# Edits to a minibinder against a Streptomyces DUF2399 domain-containing protein

The target was a DUF2399 domain-containing protein from Streptomyces.

Target sequence: MDALASAGCVFAYHGDFDWPGIALANRVMQRYAAEPWRMSAVDYEYLATRAQLNGTPSIALIGPSSEAAWDKELAPTMDALGIALHEEAALDLLLEDLG

Starting binder sequence: SLLDEWRRYGKRVKDSSGEPIDIDVFTRIDERDGRVTLRVLVLERRDGRLTGTFHFRLPVSRARARRIVAALARALSSGEPFDIDTVRDILASV

Structure prediction before any mutation:
């Protein structure tokens, strides 16, 4: 039994919204029983839309897709929009969550 | 910034594969209604780009939280490999 989970430790993870990033997030969440942190399909859609409205140059989503074990809607949403987002795109939201 | 109330330890280290990374570890000990929580935020950067953001929230005594904070600082300064497994081990053992 995981001593940290038994002690009530909550572990959260955020990474890139690109296919290698989704595959890595699956491994991190599985290995550490980490919870997704601002990594839902809803979060992705908000961040991608915000980036477009701000005029941020788009990063193309490239390579073979990966299912997100934590949210079955994420991969289809990413596929539909075709936009990759690096972690930095969400940093302000992550810091706000910590406040 | 929001992190101004956190204690920061930052260092360029090697991960378990021997690859260089820049690690920032931020810690904060919160107390609310007599309950103490240790919060640990870890930012991993490679080539100046964030490649992982991790947050732990652990209910723990203030004394144990202080020991964990000290152990994290020592591990980060030790010259030994440092990654999320290091953080988890320290949180579990101290």
């Amino acid at each position: 039994m995981d001593a940290l989970a038994s002690a009530g430790c909550v572990f959260a993870y955020h990474g890139d919204f690109d296919w290698p990033g989704i595959a890595l997030a699956n491994r991190v969440m599985q290995r550490y029983a980490a919870e997704p942190w601002r990594m839902s399909a809803v979060d992705y859609e908000y961040l991608a839309t915000r980036a477009q409205l701000n005029g941020t140059p788009s990063i193309a989503l490239i390579g073979p897709s990966s299912e997100a074990a934590w949210d079955k809607e994420l991969a289809p949403t990413m596929d539909a929009l075709g936009i990759a987002l690096h972690e930095e795109a969400a940093l302000d939201l992550l810091l706000e969550d910590l406040g | 910034s929001l992190l101004d109330e956190w204690r920061r330890y930052g260092k360029r280290v090697k991960d378990s594969s021997g690859e260089p990374i820049d690690i920032d570890v931020f810690t904060r000990i919160d107390e609310r209604d007599g309950r103490v929580t240790l919060r640990v935020l870890v930012l991993e950067r490679r080539d100046g780009r964030l490649t992982g953001t991790f947050h732990f929230r652990l209910p723990v005594s203030r004394a144990r939280a202080r020991r964990i904070v000290a152990a994290l600082a020592r591990a980060l300064s030790s010259g030994e490999p440092f990654d999320i497994d290091t953080v988890r081990d320290i949180l579990a053992s101290v």

All structures and effects on binding reported here were computed, not measured.

## G to S at position 52

Binder G52, in strand 4, formed a backbone hydrogen bond to target E87. The predicted verdict on serine here was improved binding, and the variant became the current lead.

S52 kept the backbone bond, and it also hydrogen-bonded to and packed against target Y13. Its small hydroxyl side chain probably reached a polar partner that glycine could not. Elsewhere, binder R88 lost a salt bridge to target D2 and lay near the like-charged target R31.

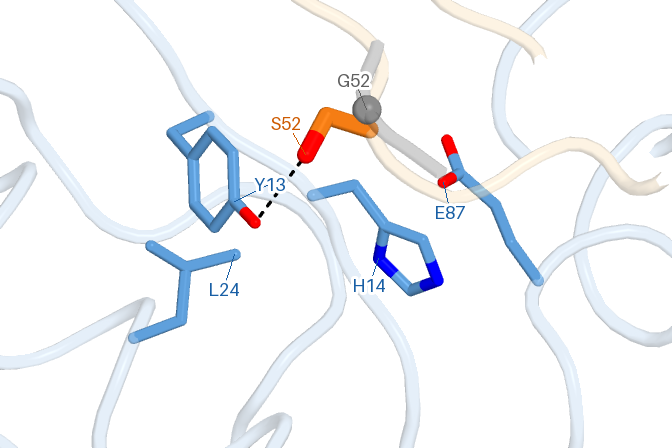
G to S at position 52, with the old side chain in gray, the new one in orange, and target Y13, H14, L24 and E87 in blue. Only one of the repeated predictions is pictured each time, with dashes for its possible hydrogen bonds; the discussion ignores those that don't recur across predictions.

## F to H at position 56 and P to F at position 59

Further along strand 4, binder F56 rested on target C9 and F11, and binder P59 on target G8. With both edits in place, the binder was predicted to match the current lead, and neither was kept.

H56 retained the same partners, suggesting that one ring could stand in for another, while F59 made a main-chain hydrogen bond with target A7. Contacts gained and lost elsewhere may have balanced out.

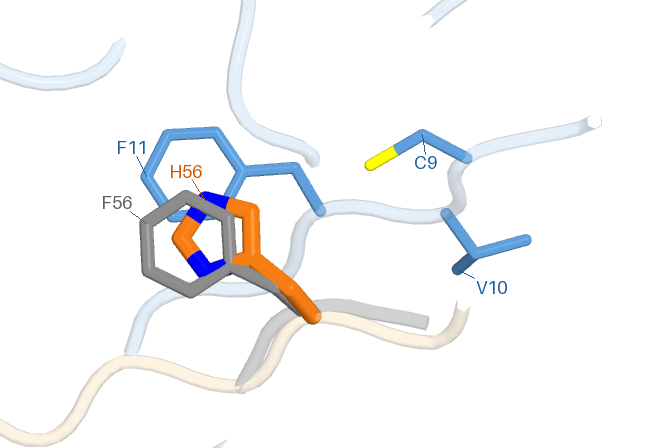
F to H at position 56, with target C9, V10 and F11.

## L to M at position 91

Binder L91, in helix 2, packed against target L4. The modeled interaction was undisturbed by methionine, and the current lead stood.

M91 touched the same residue, so the two similarly sized hydrophobic side chains appeared interchangeable.

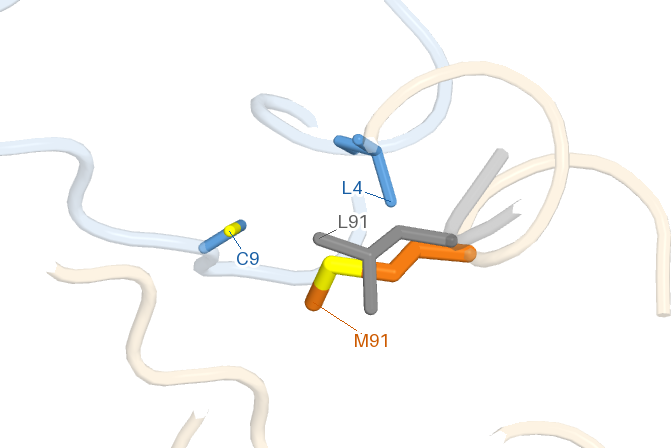
L to M at position 91, with target L4 and C9.

## H to M at position 55

Binder H55, in strand 4, paired its backbone with target A12 and laid its ring against target W37 and L98. The modeled complex suggested that methionine did not change binding, and the edit was dropped.

M55 preserved all of these contacts, implying that histidine's polar ring was not essential on this hydrophobic patch.

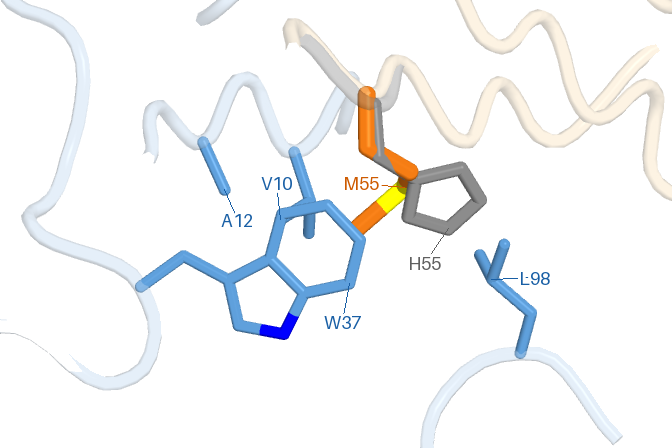
H to M at position 55, with target V10, A12, W37 and L98.

## L to S at position 2 and H to L at position 55

Binder L2, in the N-terminal loop, touched target L95 and G99, while binder H55 contacted target A12, W37 and L98. The computed verdict on the pair was improved binding, and both edits entered the current lead.

S2 had no consistent target contact, and L55 kept histidine's partners. Leucine may have suited the nonpolar patch better, but neither edit was made alone, so the gain could not be assigned to either.

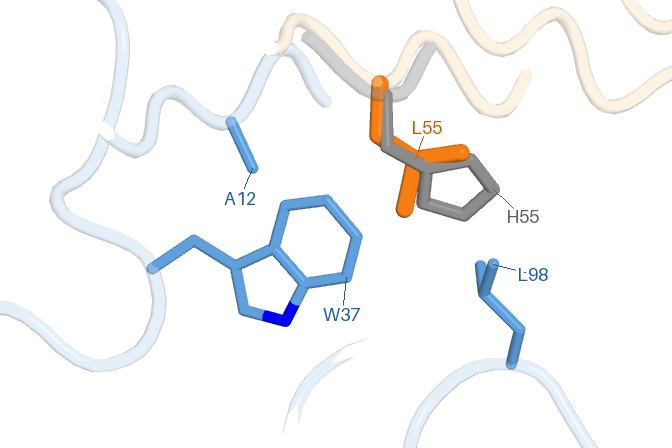
H to L at position 55, with target A12, W37 and L98.

## R to T at position 88

Binder R88, in helix 2, hydrogen-bonded to the backbone of target M1 and packed against target Y32. With threonine in place, predicted binding was level with the current lead, which was retained.

T88 lost the hydrogen bond but contacted target L4, F11 and Y32. This broader packing plausibly compensated.

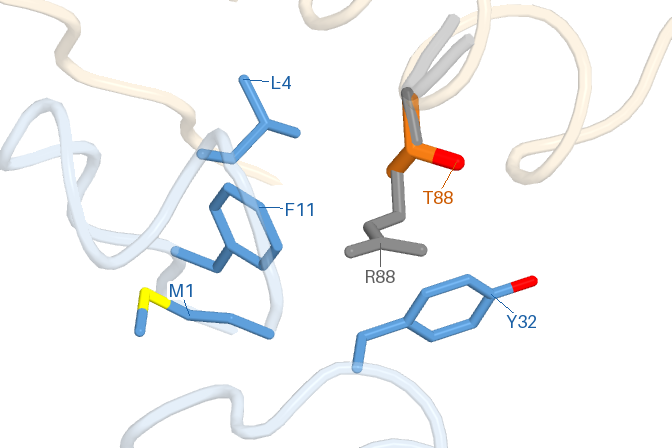
R to T at position 88, with target M1, L4, F11 and Y32.

## I to V at position 84

Binder I84, also in helix 2, lay against target Y32. Shortening it to valine left the computed interaction undisturbed, and isoleucine stayed.

V84 still reached target Y32, so the extra methyl group of isoleucine seemed to contribute little.

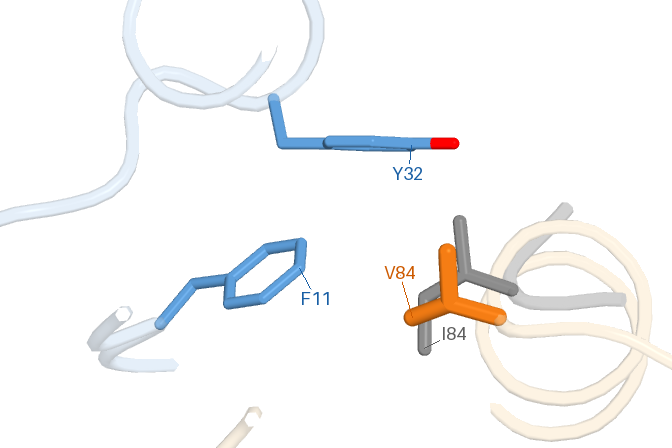
I to V at position 84, with target F11 and Y32.

## T to N at position 53

Binder T53, in strand 4, paired with the backbone of target H14, touched target W37, and hydrogen-bonded to target E87 through both backbone and side chain. The modeled complex suggested that asparagine greatly loosened binding relative to the current lead, and it was rejected.

N53 gained a side-chain bond to the backbone of target H14 but lost its own backbone bond to target E87. Threonine's branched side chain favors an extended strand, and the longer, more polar asparagine may have fitted this paired segment poorly. The contact changes alone were modest for so large a loss.

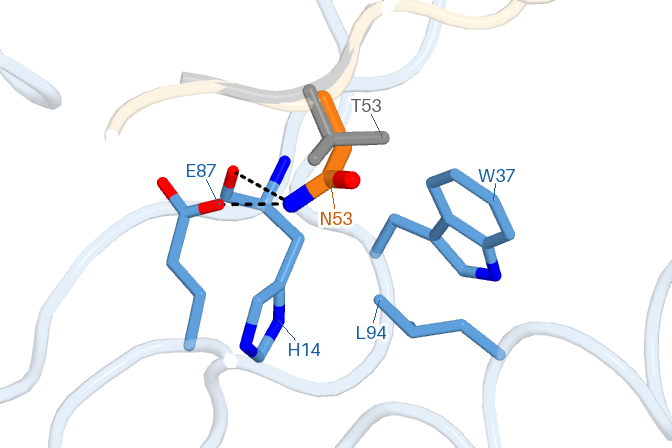
T to N at position 53, with target H14, W37, E87 and L94.

## F to L at position 54

Binder F54, next along the strand, sat against target F11 and Y13. The predicted verdict on leucine was reduced binding, so phenylalanine remained.

L54 contacted only target Y13. The smaller aliphatic side chain probably covered this aromatic surface less well than a broad ring.

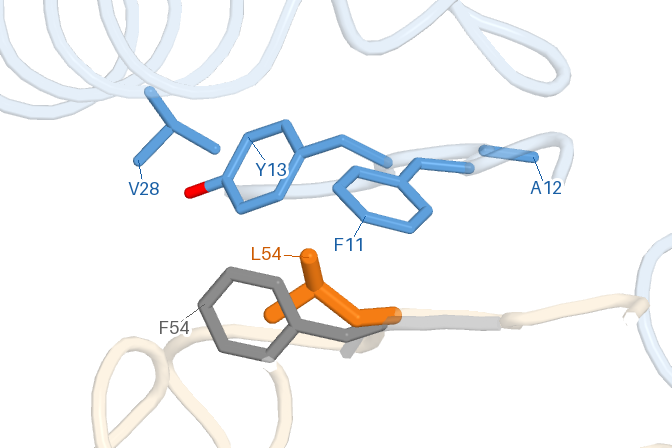
F to L at position 54, with target F11, A12, Y13 and V28.

## D to S at position 85

Binder D85, in helix 2, formed a salt bridge with target R31 and both hydrogen-bonded to and packed against target Y32. With serine in place, the binder was expected to perform like the current lead, and the edit was not adopted.

S85 only grazed target Y32. The lost polar bonds apparently added little net benefit, as is common where water competes for them.

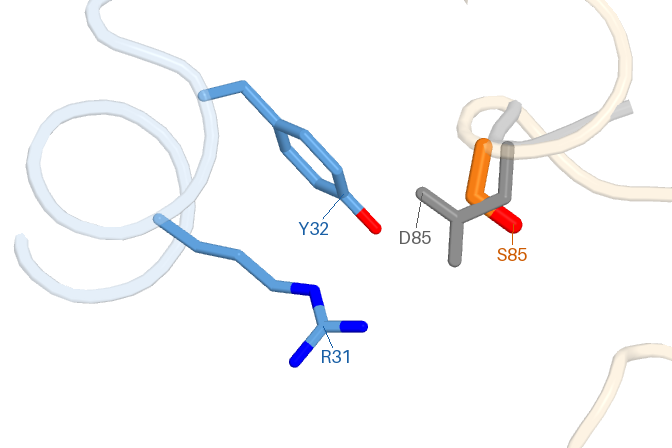
D to S at position 85, with target R31 and Y32.

## R to Q at position 39

Binder R39, in strand 3, donated a hydrogen bond to the backbone of target L98. The predicted interaction was unaffected by glutamine, and the current lead was unchanged.

Q39 made only marginal contact with that residue. Binder R28 took over the hydrogen bond, which may explain the tolerance.

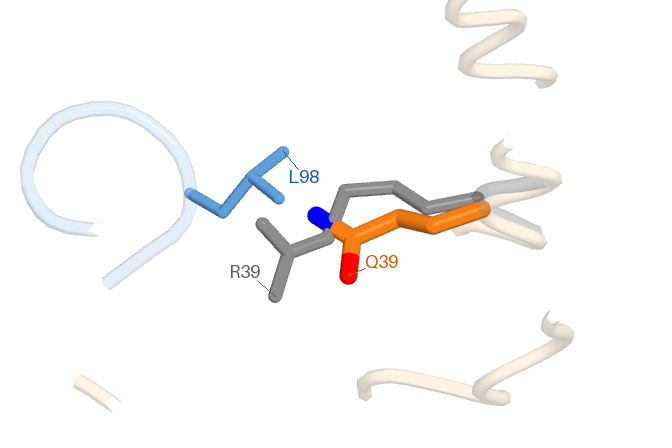
R to Q at position 39, with target L98.

## P to F at position 59

Binder P59, which touched target G8, was now edited alone. The modeled complex suggested that phenylalanine neither tightened nor loosened binding, and proline was kept.

F59 again exchanged that contact for a main-chain bond with target A7. Replacing proline frees a backbone amide for bonding, but the trade appeared to be even.

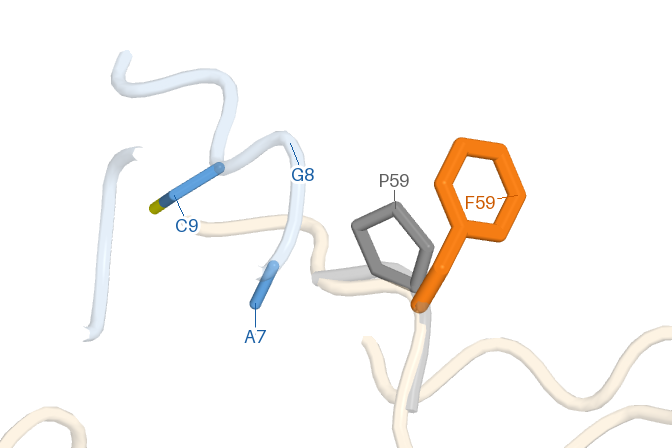
P to F at position 59, with target A7, G8 and C9.

## D to E at position 85

Binder D85 engaged target R31 through its charge and target Y32 through hydrogen bonding and packing. The computed verdict on glutamate was unchanged binding, and aspartate stayed.

E85 reproduced these interactions, suggesting room for a slightly longer acid.

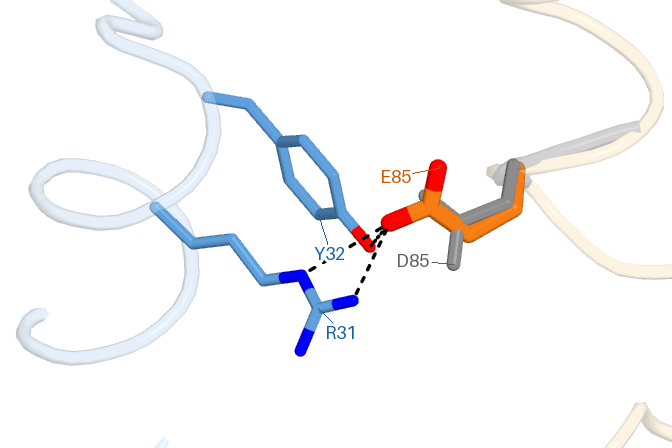
D to E at position 85, with target R31 and Y32.

## D to Y at position 85

The same binder aspartate, bonded to target R31 and Y32, was next replaced by tyrosine. With this edit in place, the binder was predicted to underperform the current lead, and the variant was discarded.

Y85 packed against both residues without the salt bridge or hydrogen bond. Because serine had lost those bonds at no evident cost, the bulk of the ring was the likelier cause.

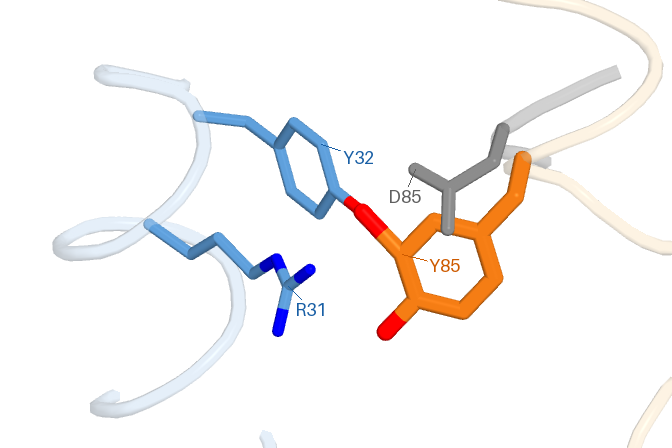
D to Y at position 85, with target R31 and Y32.

## R to A at position 88

Binder R88 reached the backbone of target M1 and lay against target Y32. Owing to the alanine edit, the modeled interaction was undermined, and arginine was retained.

A88 touched only target M1. The tolerated threonine had kept contact with target Y32, so lost packing explained the result better than lost charge.

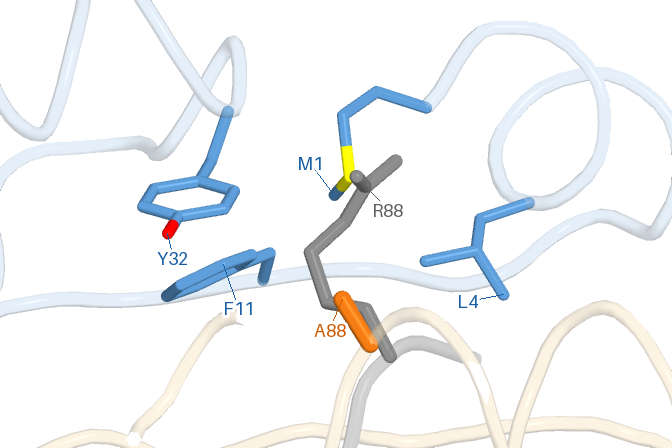
R to A at position 88, with target M1, L4, F11 and Y32.

## L to F at position 55

Binder L55 paired with the backbone of target A12 and rested on target W37 and L98. The modeled complex suggested no change in binding with phenylalanine, so the current lead kept leucine.

F55 had the same partners. The patch seemed to accept a larger hydrophobic group without rewarding it.

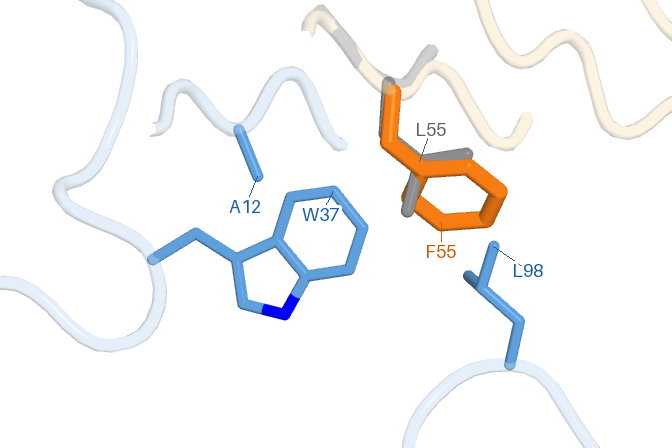
L to F at position 55, with target A12, W37 and L98.

## F to I at position 56

Binder F56 packed against target C9 and F11. The predicted verdict on isoleucine was improved binding, and this variant became the current lead.

I56 contacted only target F11, but the surrounding contacts shifted. Binder F54 left target F11 for target V28 and Y32, and binder I84 gained target F11, while binder T53 lost its backbone bond to target E87. The compact, strand-favoring isoleucine may have let the binder's strand and helix settle more favorably against the target.

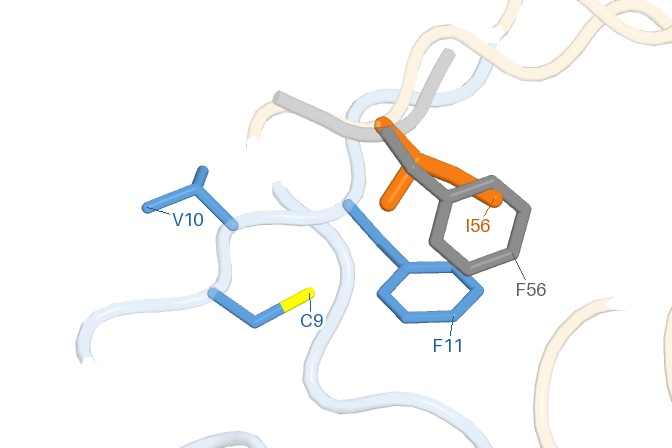
F to I at position 56, with target C9, V10 and F11.

## L to M at position 55 and R to W at position 88

Binder L55 contacted target A12, W37 and L98, and binder R88 now lay against target F11 and Y32, near the positive charge of target R31. With both edits in place, the binder was predicted to fall short of the current lead, and neither was carried forward.

M55 kept leucine's contacts. W88 removed the charge proximity and added packing against target L4, but binder F54 lost target Y32. Crowding by tryptophan was plausible, given the earlier tolerance of methionine, although this variant did not separate the edits.

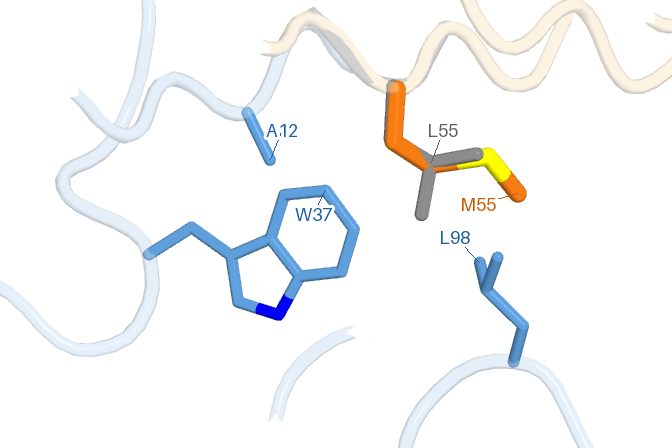
L to M at position 55, with target A12, W37 and L98.

## The final design and the target's preferences

The best design carried L to S at position 2, G to S at position 52, H to L at position 55 and F to I at position 56. Its predicted binding was far better than that of the starting binder, and its interface was modeled with confidence.

Final binder sequence: SSLDEWRRYGKRVKDSSGEPIDIDVFTRIDERDGRVTLRVLVLERRDGRLTSTFLIRLPVSRARARRIVAALARALSSGEPFDIDTVRDILASV

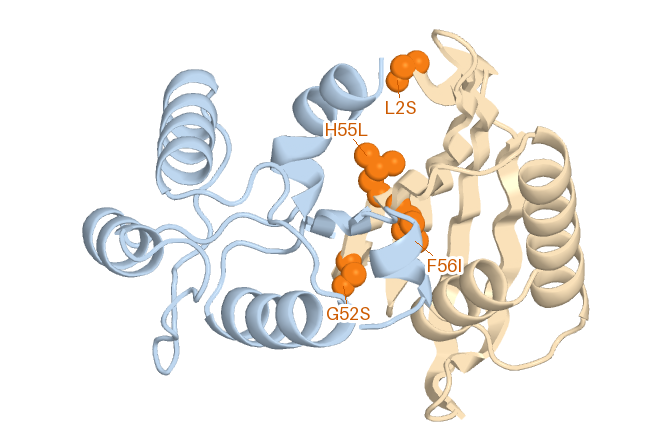
The final complex, with the target in pale blue, the binder in pale orange, and side chains that differ from the start as orange spheres.

The predictions favored an interface built on binder strand 4, with T53, L55 and R57 pairing with the backbones of target H14, A12 and V10. Along this strand they favored serine at 52 to meet target Y13, threonine at 53 beside target E87, an aromatic ring at 54, and isoleucine at 56 against target F11. Leucine or phenylalanine at 55 suited target W37 and L98. Binder R49 formed a salt bridge with target D16 and binder L50 contacted target E87 and E88, but neither position was varied.

In binder helix 2, the predictions favored isoleucine or valine at 84, a small polar or acidic residue at 85, and arginine or threonine at 88 to reach target Y32. Binder positions 39, 59 and 91 tolerated the edits tried. The predictions argued most strongly against asparagine at 53, and also against leucine at 54, tyrosine at 85, alanine at 88, and tryptophan at 88 combined with methionine at 55.